Substitutions in an antibody Fv against a PilZ domain-containing protein

The target is a PilZ domain-containing protein from Bacillales.

Target sequence: MPGRSEGHQREFFRLRLEYALCADMTIVLVKGKTMEIGSTQVLIEDIGAGGLRFLSHLKMPANDQLVLQFATELCGQALKMYGHVVRTIPWETDYYEYAVRFTMEEEQHLEINRLVNRLAIRYRQKRTATEGRFYKGDRLTFLKELAQASLSMRASEA

Starting Fv, numbered sequentially along each chain: VH: EVQLQQSGPELVKPGASVKMSCKASGYDFTDSYMHWVKQKPGQGLEWIGFIDAFRGSPKYNEKFKGKATLTSDKSSSTAYMELSSLTSKDSAVYYCARGGSFDPGLDYWGQGTTLTVSS VL: DVLMTQTPLSLPVSLGDQASISCRSSQSLLFSESYTYLEWYLQKPGQSPKLLIYKVSNRFSGVPDRFSGSGSGTDFTLKISRVEAEDLGVYYCFQQTHLPFTFGGGTKLEIK

This is the structural model for those sequences.
Amino acid sequence: MPGRSEGHQREFFRLRLEYALCADMTIVLVKGKTMEIGSTQVLIEDIGAGGLRFLSHLKMPANDQLVLQFATELCGQALKMYGHVVRTIPWETDYYEYAVRFTMEEEQHLEINRLVNRLAIRYRQKRTATEGRFYKGDRLTFLKELAQASLSMRASEA
Amino acid sequence: EVQLQQSGPELVKPGASVKMSCKASGYDFTDSYMHWVKQKPGQGLEWIGFIDAFRGSPKYNEKFKGKATLTSDKSSSTAYMELSSLTSKDSAVYYCARGGSFDPGLDYWGQGTTLTVSS
Amino acid sequence: DVLMTQTPLSLPVSLGDQASISCRSSQSLLFSESYTYLEWYLQKPGQSPKLLIYKVSNRFSGVPDRFSGSGSGTDFTLKISRVEAEDLGVYYCFQQTHLPFTFGGGTKLEIK
């Protein structure tokens, strides 16, 4: 069953989204440590069967010991995806772009691939996807507003 | 097979500008970052910056801001670097190199473009 | 900027020798609990650099197992267990953890 290297190889088509896709991100597993349960919103920039890239205001490590859950909607279907950050990509000061490799069952990979291919067909037909959780505004403005809300929450808790 | 073909050598006068190209083939150009690296004769390597091939958004080593301008053309799978206000200090070989979205190592390099700035 | 200091600058060897090249960074390449983006490249005379090692210790596809990388934080090492003629050239370390990304000054592996 597992014949794939998780390391260096590129195995999956990924679709670059015309509008970013908003998702709820939750840390669900940290090996050897008690989890703090909570979620924040992130903006997905591309997605495929094997992984995604997303933008966030949160500084996070790129390692395989921190499992992230992403919950969103694509083509009218709810999606829940799991993986870990494999790379941090420079983007803006204090705002981050991350690449995630999925760690999921084969059936889940196939379902994501089917939905991504359906969206890709829409793009080839020049039918921009703006419904559901697609975010049509300025990405950095979105993340700045999330960061401000987080600072306000921390100040009220102190 | 991944290939990066760079434009040919350039001989230019001080004060001029030059635009060199790096044409990619054998992979999805938009699923990568194109890096540019400078090497003066007999010397080491210096990172100039990269460009996100999908969004066309560059990041620069601050040392090269104002000197280098990075662009890309998705339709021709080509990255470009323009160097302005040339001086003899800009004489070097310039490489393009592919960095993956998920695997950051610079795994394929162009053959280099030699720039000579001479009166 | 993160300064990457390589030693030695020149490493004369006989074929079949073990070689060891050091790369030291002026700042820790530990970034939270993230992978360390420390890479090694070989540039043979008249050629473009080629990737050997990424993320400290992972060999790139097609790289012989006589090459190994190790290290953490600020101290990194590339070892060649048995030098062959095709291994001669200039070795560079490179970090992609802190902007701007920076190369080491190079280590020339040459015949004694």

All structures and substitution effects are computed predictions, with none measured experimentally.

(1) Heavy-chain D103P replaces a CDR-H3 aspartate that only grazes target H8 and R87. The mutant ranks lower, so the starting design remains the template. No reliable pose emerges, leaving no contacts to explain the result, although proline may restrict the loop's backbone unfavorably.

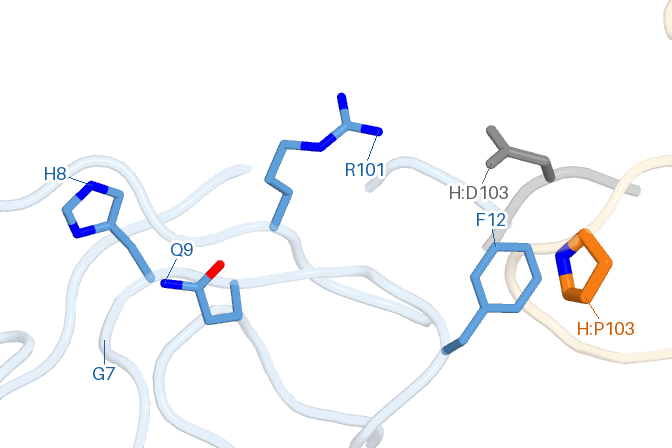
Heavy-chain D103P, with the old side chain in gray, the new one in orange, and target residues including H8, Q9 and F12 in blue. Only one of the repeated predictions is pictured each time, with dashes for its possible hydrogen bonds; the text goes by what most predictions agree on, which may be fewer bonds.

(2) Heavy-chain D103Y replaces the same aspartate, loosely set against target H8 and R87, with an aromatic residue. This mutant ranks higher and becomes the template. The pose shifts: the Y103 backbone hydrogen-bonds to target R87, heavy-chain S101 bonds to target E97, and light-chain F31 meets target Y96, while some other contacts lapse. The benefit may come from this resettling more than from the ring's own contacts.

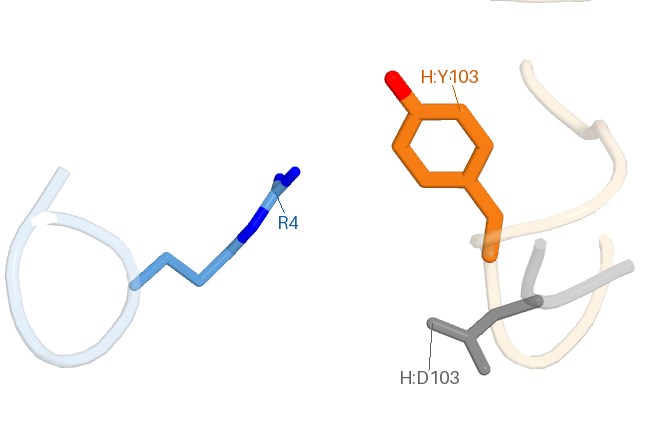
Heavy-chain D103Y near target R4, with the old binder superimposed on the new pose.

(3) Light-chain Q96E places a negative charge in CDR-L3, where glutamine makes marginal contact with target R87 and P90. The substitution is predicted to be harmless but no real help, and is not kept. Glutamate forms a salt bridge with target R87, perhaps offset by the cost of removing water from the charges.

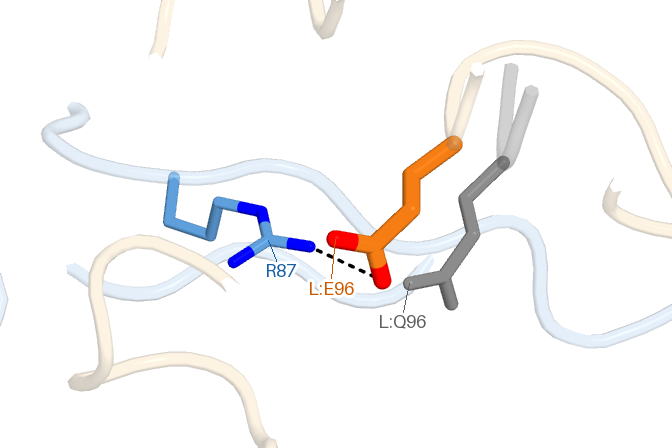
Light-chain Q96E beside target R87.

(4) Heavy-chain F102M removes a CDR-H3 ring that rests against target R14, R53 and A99. The mutant comes out behind the template in the prediction. Methionine retains target A99 and reaches Q9 and V86, but no longer lies against either arginine. A flat ring probably suits their planar charged groups better than a flexible chain does.

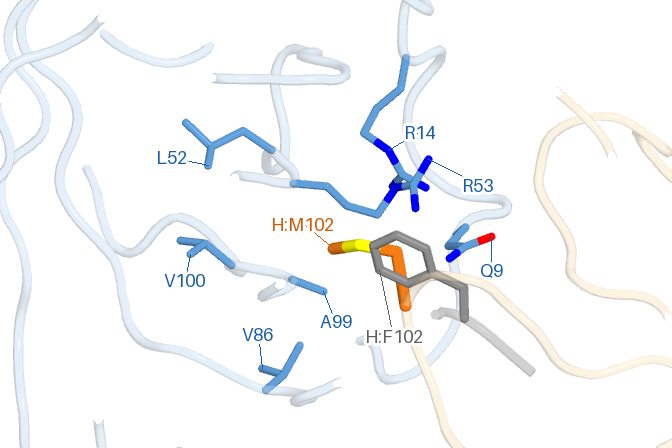
Heavy-chain F102M among target Q9, R14, R53, V86 and A99.

(5) Light-chain S34G removes the side chain of a CDR-L1 serine that contacts target A62 and hydrogen-bonds to its backbone. The substitution is predicted to be helpful and joins the template. Glycine only brushes target P61, A62 and N63, but light-chain E33 gains a backbone hydrogen bond to target N63, light-chain F31 reaches target Y98, and heavy-chain F50 meets target I89. Added backbone freedom may let the loop seat better.

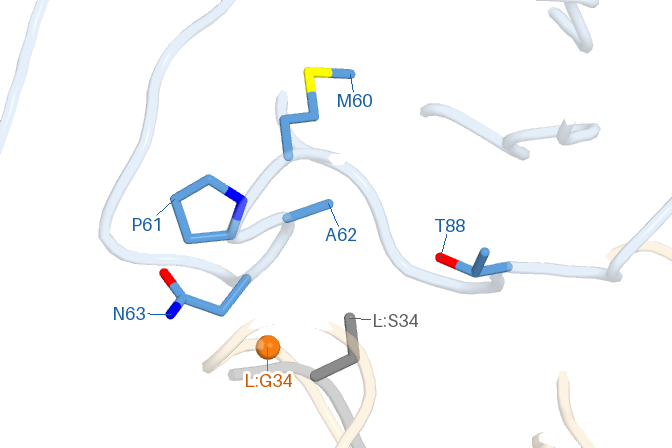
Light-chain S34G alongside target P61, A62 and N63.

(6) Light-chain F31L and K55V are made together. In CDR-L1, F31 lies against target K59, T88, Y96 and Y98, while K55 in CDR-L2 skims target V86. The pair ranks lower than the template. Leucine loses target Y98, valine merely grazes target P2, and light-chain Y35 loses hydrogen bonds to the backbone of target D64 and V85. Leucine may underfill the site, but neither substitution is isolated.

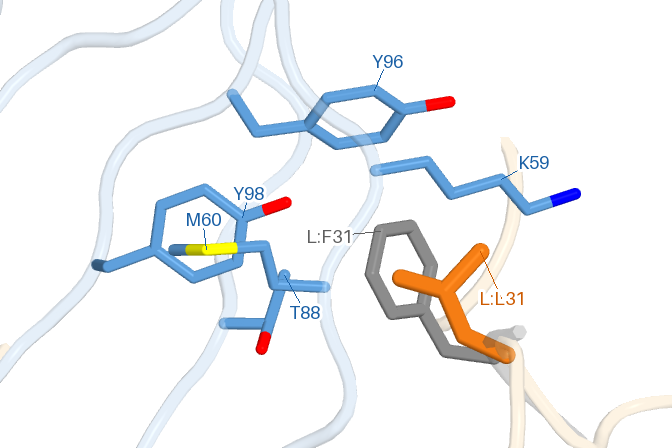
Light-chain F31L with target K59, T88, Y96 and Y98.

(7) Light-chain H98Y enlarges a CDR-L3 residue in faint contact with target P90. The prediction puts this mutant behind the template. Tyrosine engages that proline no more closely, and light-chain Y35 again loses its bonds to target D64 and V85. The local contacts do not explain the result, which may reflect an indirect disturbance of CDR-L1.

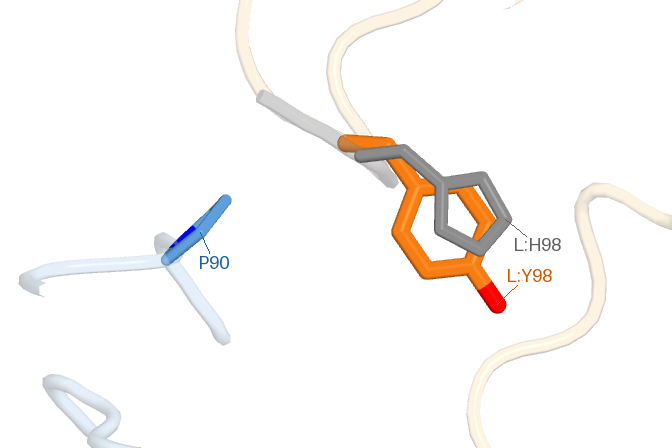
Light-chain H98Y next to target P90.

(8) Light-chain Q96R replaces the CDR-L3 glutamine, which in the current template hydrogen-bonds to target R87. The mutant ranks far lower and is dropped. Arginine loses that bond and only skirts target T88, I89 and P90, while light-chain E33 and Y35 lose contacts with target N63. A longer, positive side chain is probably repelled by target R87.

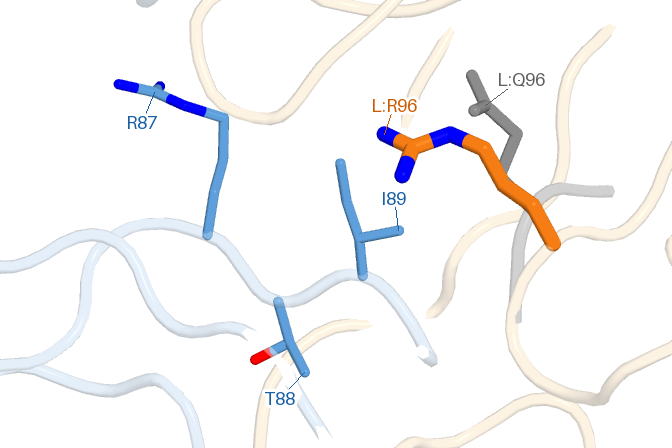
Light-chain Q96R with target R87, T88 and I89.

(9) Heavy-chain Y33H changes a CDR-H1 tyrosine that hydrogen-bonds to target R53 and E97 and leans on I89. The substitution is predicted to be very harmful, and the template stands. Histidine keeps only glancing contact with target I89 and E97, and heavy-chain F50 also loses its hold on I89. The shorter ring apparently cannot span the distance that tyrosine's hydroxyl covers.

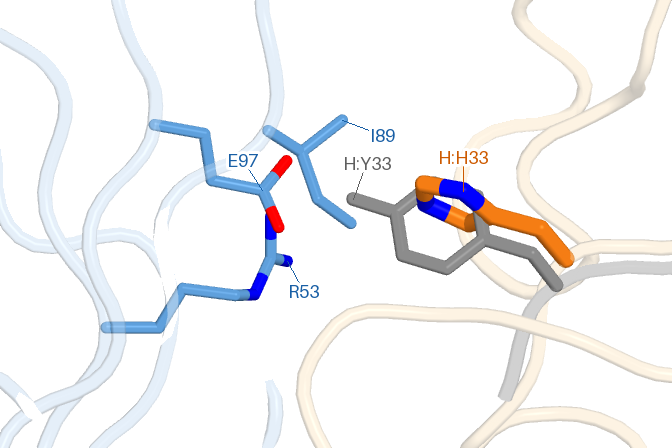
Heavy-chain Y33H among target R53, I89 and E97.

(10) Heavy-chain S101L replaces a CDR-H3 serine that hydrogen-bonds to target R14 and sits against R53. It ranks lower than the template. Leucine contacts a broad patch, including target R53, R87, I89 and A99, but gives up the R14 bond, and light-chain Y35 loses contacts with target N63, D64 and V85. The extra nonpolar contact seems not to repay the lost polar bonds.

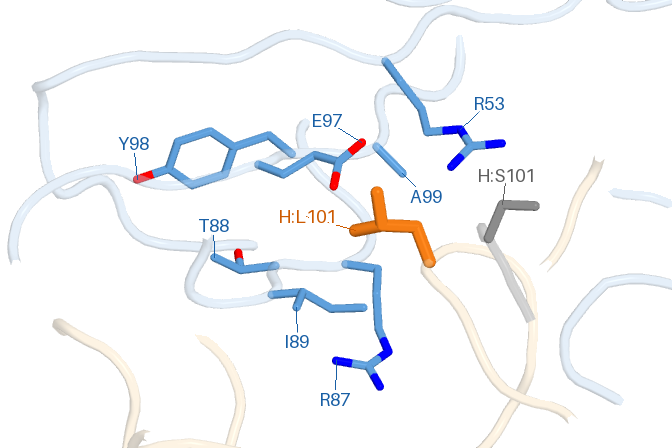
Heavy-chain S101L with target R53, R87, I89, E97 and A99.

(11) Light-chain F60D and Q96E are combined. F60, in CDR-L2, has no lasting target contact, and Q96 hydrogen-bonds to target R87. The mutant comes out ahead in the prediction, and both substitutions enter the template. E96 forms a salt bridge with target R87, while D60 lightly touches target R4. Heavy-chain S101 and F102 gain backbone hydrogen bonds to target E11, although heavy-chain D31 loses its salt bridge to target R14. Negative charge plausibly suits this arginine-rich surface. Q96E alone is neutral on an earlier template and F60D is untested alone, so the credit stays with the pair.

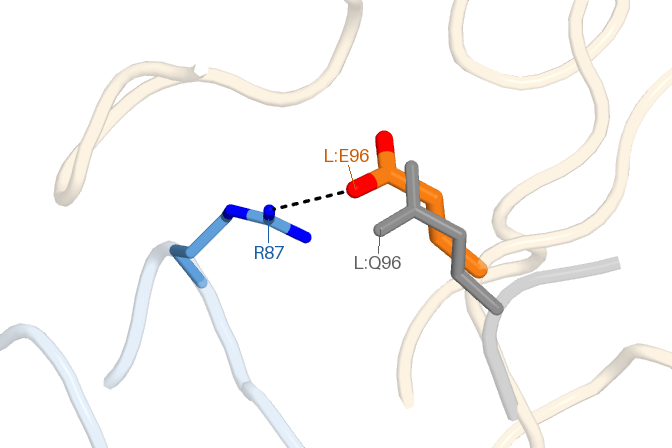
Light-chain Q96E in the double mutant, beside target R87.

(12) Heavy-chain S101P accompanies light-chain S32A. The heavy-chain serine contacts target R53 and hydrogen-bonds to R14 and, through its backbone, E11; the light-chain serine, in CDR-L1, rests on target K59. This mutant falls far behind the template in the prediction. The pose shifts, with proline against target R53, R87 and I89 and alanine against target P61. The serine's bonds disappear, and heavy-chain F102 loses target E11, F12 and L52. Proline, lacking both a hydroxyl and an amide hydrogen, is a plausible cause, though this mutant cannot separate the substitutions.

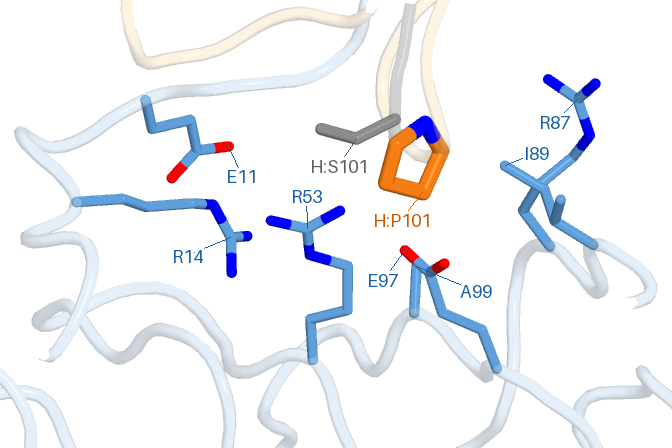
Heavy-chain S101P with target E11, R14, R53, R87 and I89.

(13) Light-chain Y37S is paired with light-chain L99I. In CDR-L1, Y37 lies along target R87 and T88 and hydrogen-bonds to the T88 backbone; L99 in CDR-L3 contacts target P90. Together they are predicted to be harmful, and neither is kept. Isoleucine still meets target P90, whereas serine makes no stable contact, and the CDR-H3 bonds to target E11 lapse. Loss of the tyrosine is the likelier cause, but it is not tested separately.

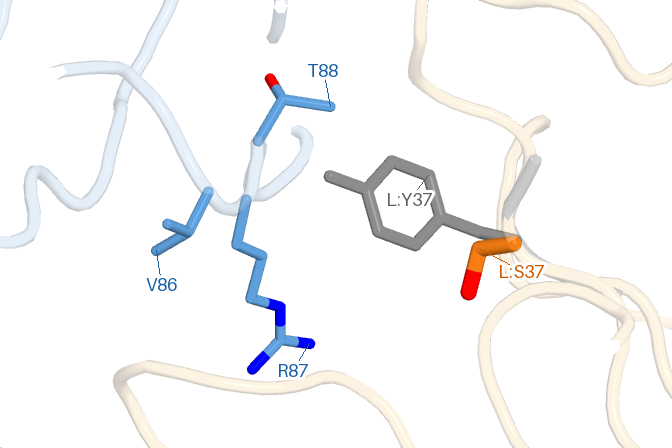
Light-chain Y37S near target V86, R87 and T88.

(14) Light-chain S32A alone removes the hydroxyl from the serine resting on target K59. The mutant ranks about level with the template, which is retained. Alanine preserves the contact, suggesting that the hydroxyl is dispensable and that heavy-chain S101P drives the decline in mutant 12. The CDR-H3 bonds to target E11 vanish here too, so their loss alone is unlikely to explain that decline.

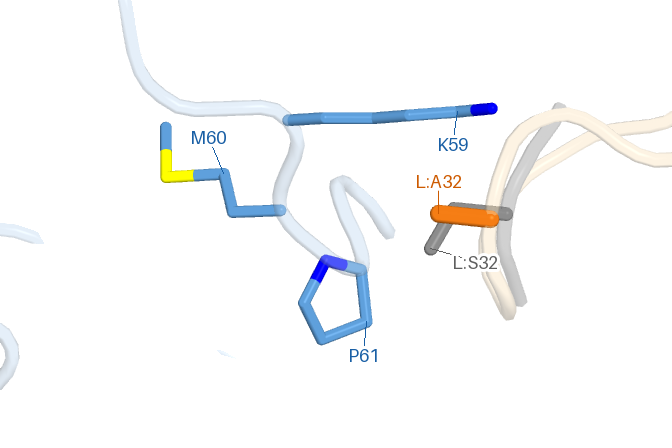
Light-chain S32A with target K59, M60 and P61.

The best design is mutant 11, which carries heavy-chain D103Y and light-chain S34G, F60D and Q96E. It ranks far higher than the starting design, and its interface is predicted with confidence.

Final sequence: VH: EVQLQQSGPELVKPGASVKMSCKASGYDFTDSYMHWVKQKPGQGLEWIGFIDAFRGSPKYNEKFKGKATLTSDKSSSTAYMELSSLTSKDSAVYYCARGGSFYPGLDYWGQGTTLTVSS VL: DVLMTQTPLSLPVSLGDQASISCRSSQSLLFSEGYTYLEWYLQKPGQSPKLLIYKVSNRDSGVPDRFSGSGSGTDFTLKISRVEAEDLGVYYCFQETHLPFTFGGGTKLEIK

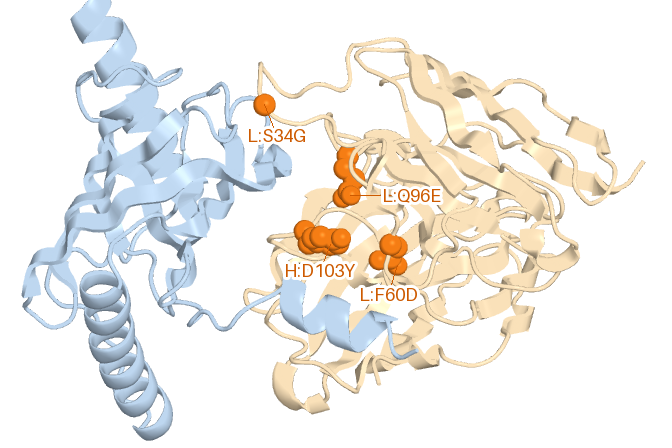
The final complex, with the target in pale blue, the binder in pale orange, and side chains that differ from the start as orange spheres.

The predictions favor aromatic side chains against this target's arginine-rich strands and adjoining loops. Heavy-chain Y33 supplies a long, hydroxyl-bearing ring for target R53, I89 and E97, and heavy-chain F102 a flat face for target R14 and R53. Light-chain F31 and Y37 appear to matter around target T88, though that evidence comes from double mutants.

Around these residues, the predictions favor tyrosine at heavy-chain 103, which finally rests on target R10, a small polar serine at heavy-chain 101, and glycine at light-chain 34. Acidic residues at light-chain 60 and 96, near target R4 and R87, are favored as a pair. The substitutions to avoid, on the same computed evidence, are arginine at light-chain 96, tyrosine at light-chain 98, proline at heavy-chain 101 or 103, leucine at heavy-chain 101, and smaller replacements for the central aromatic residues.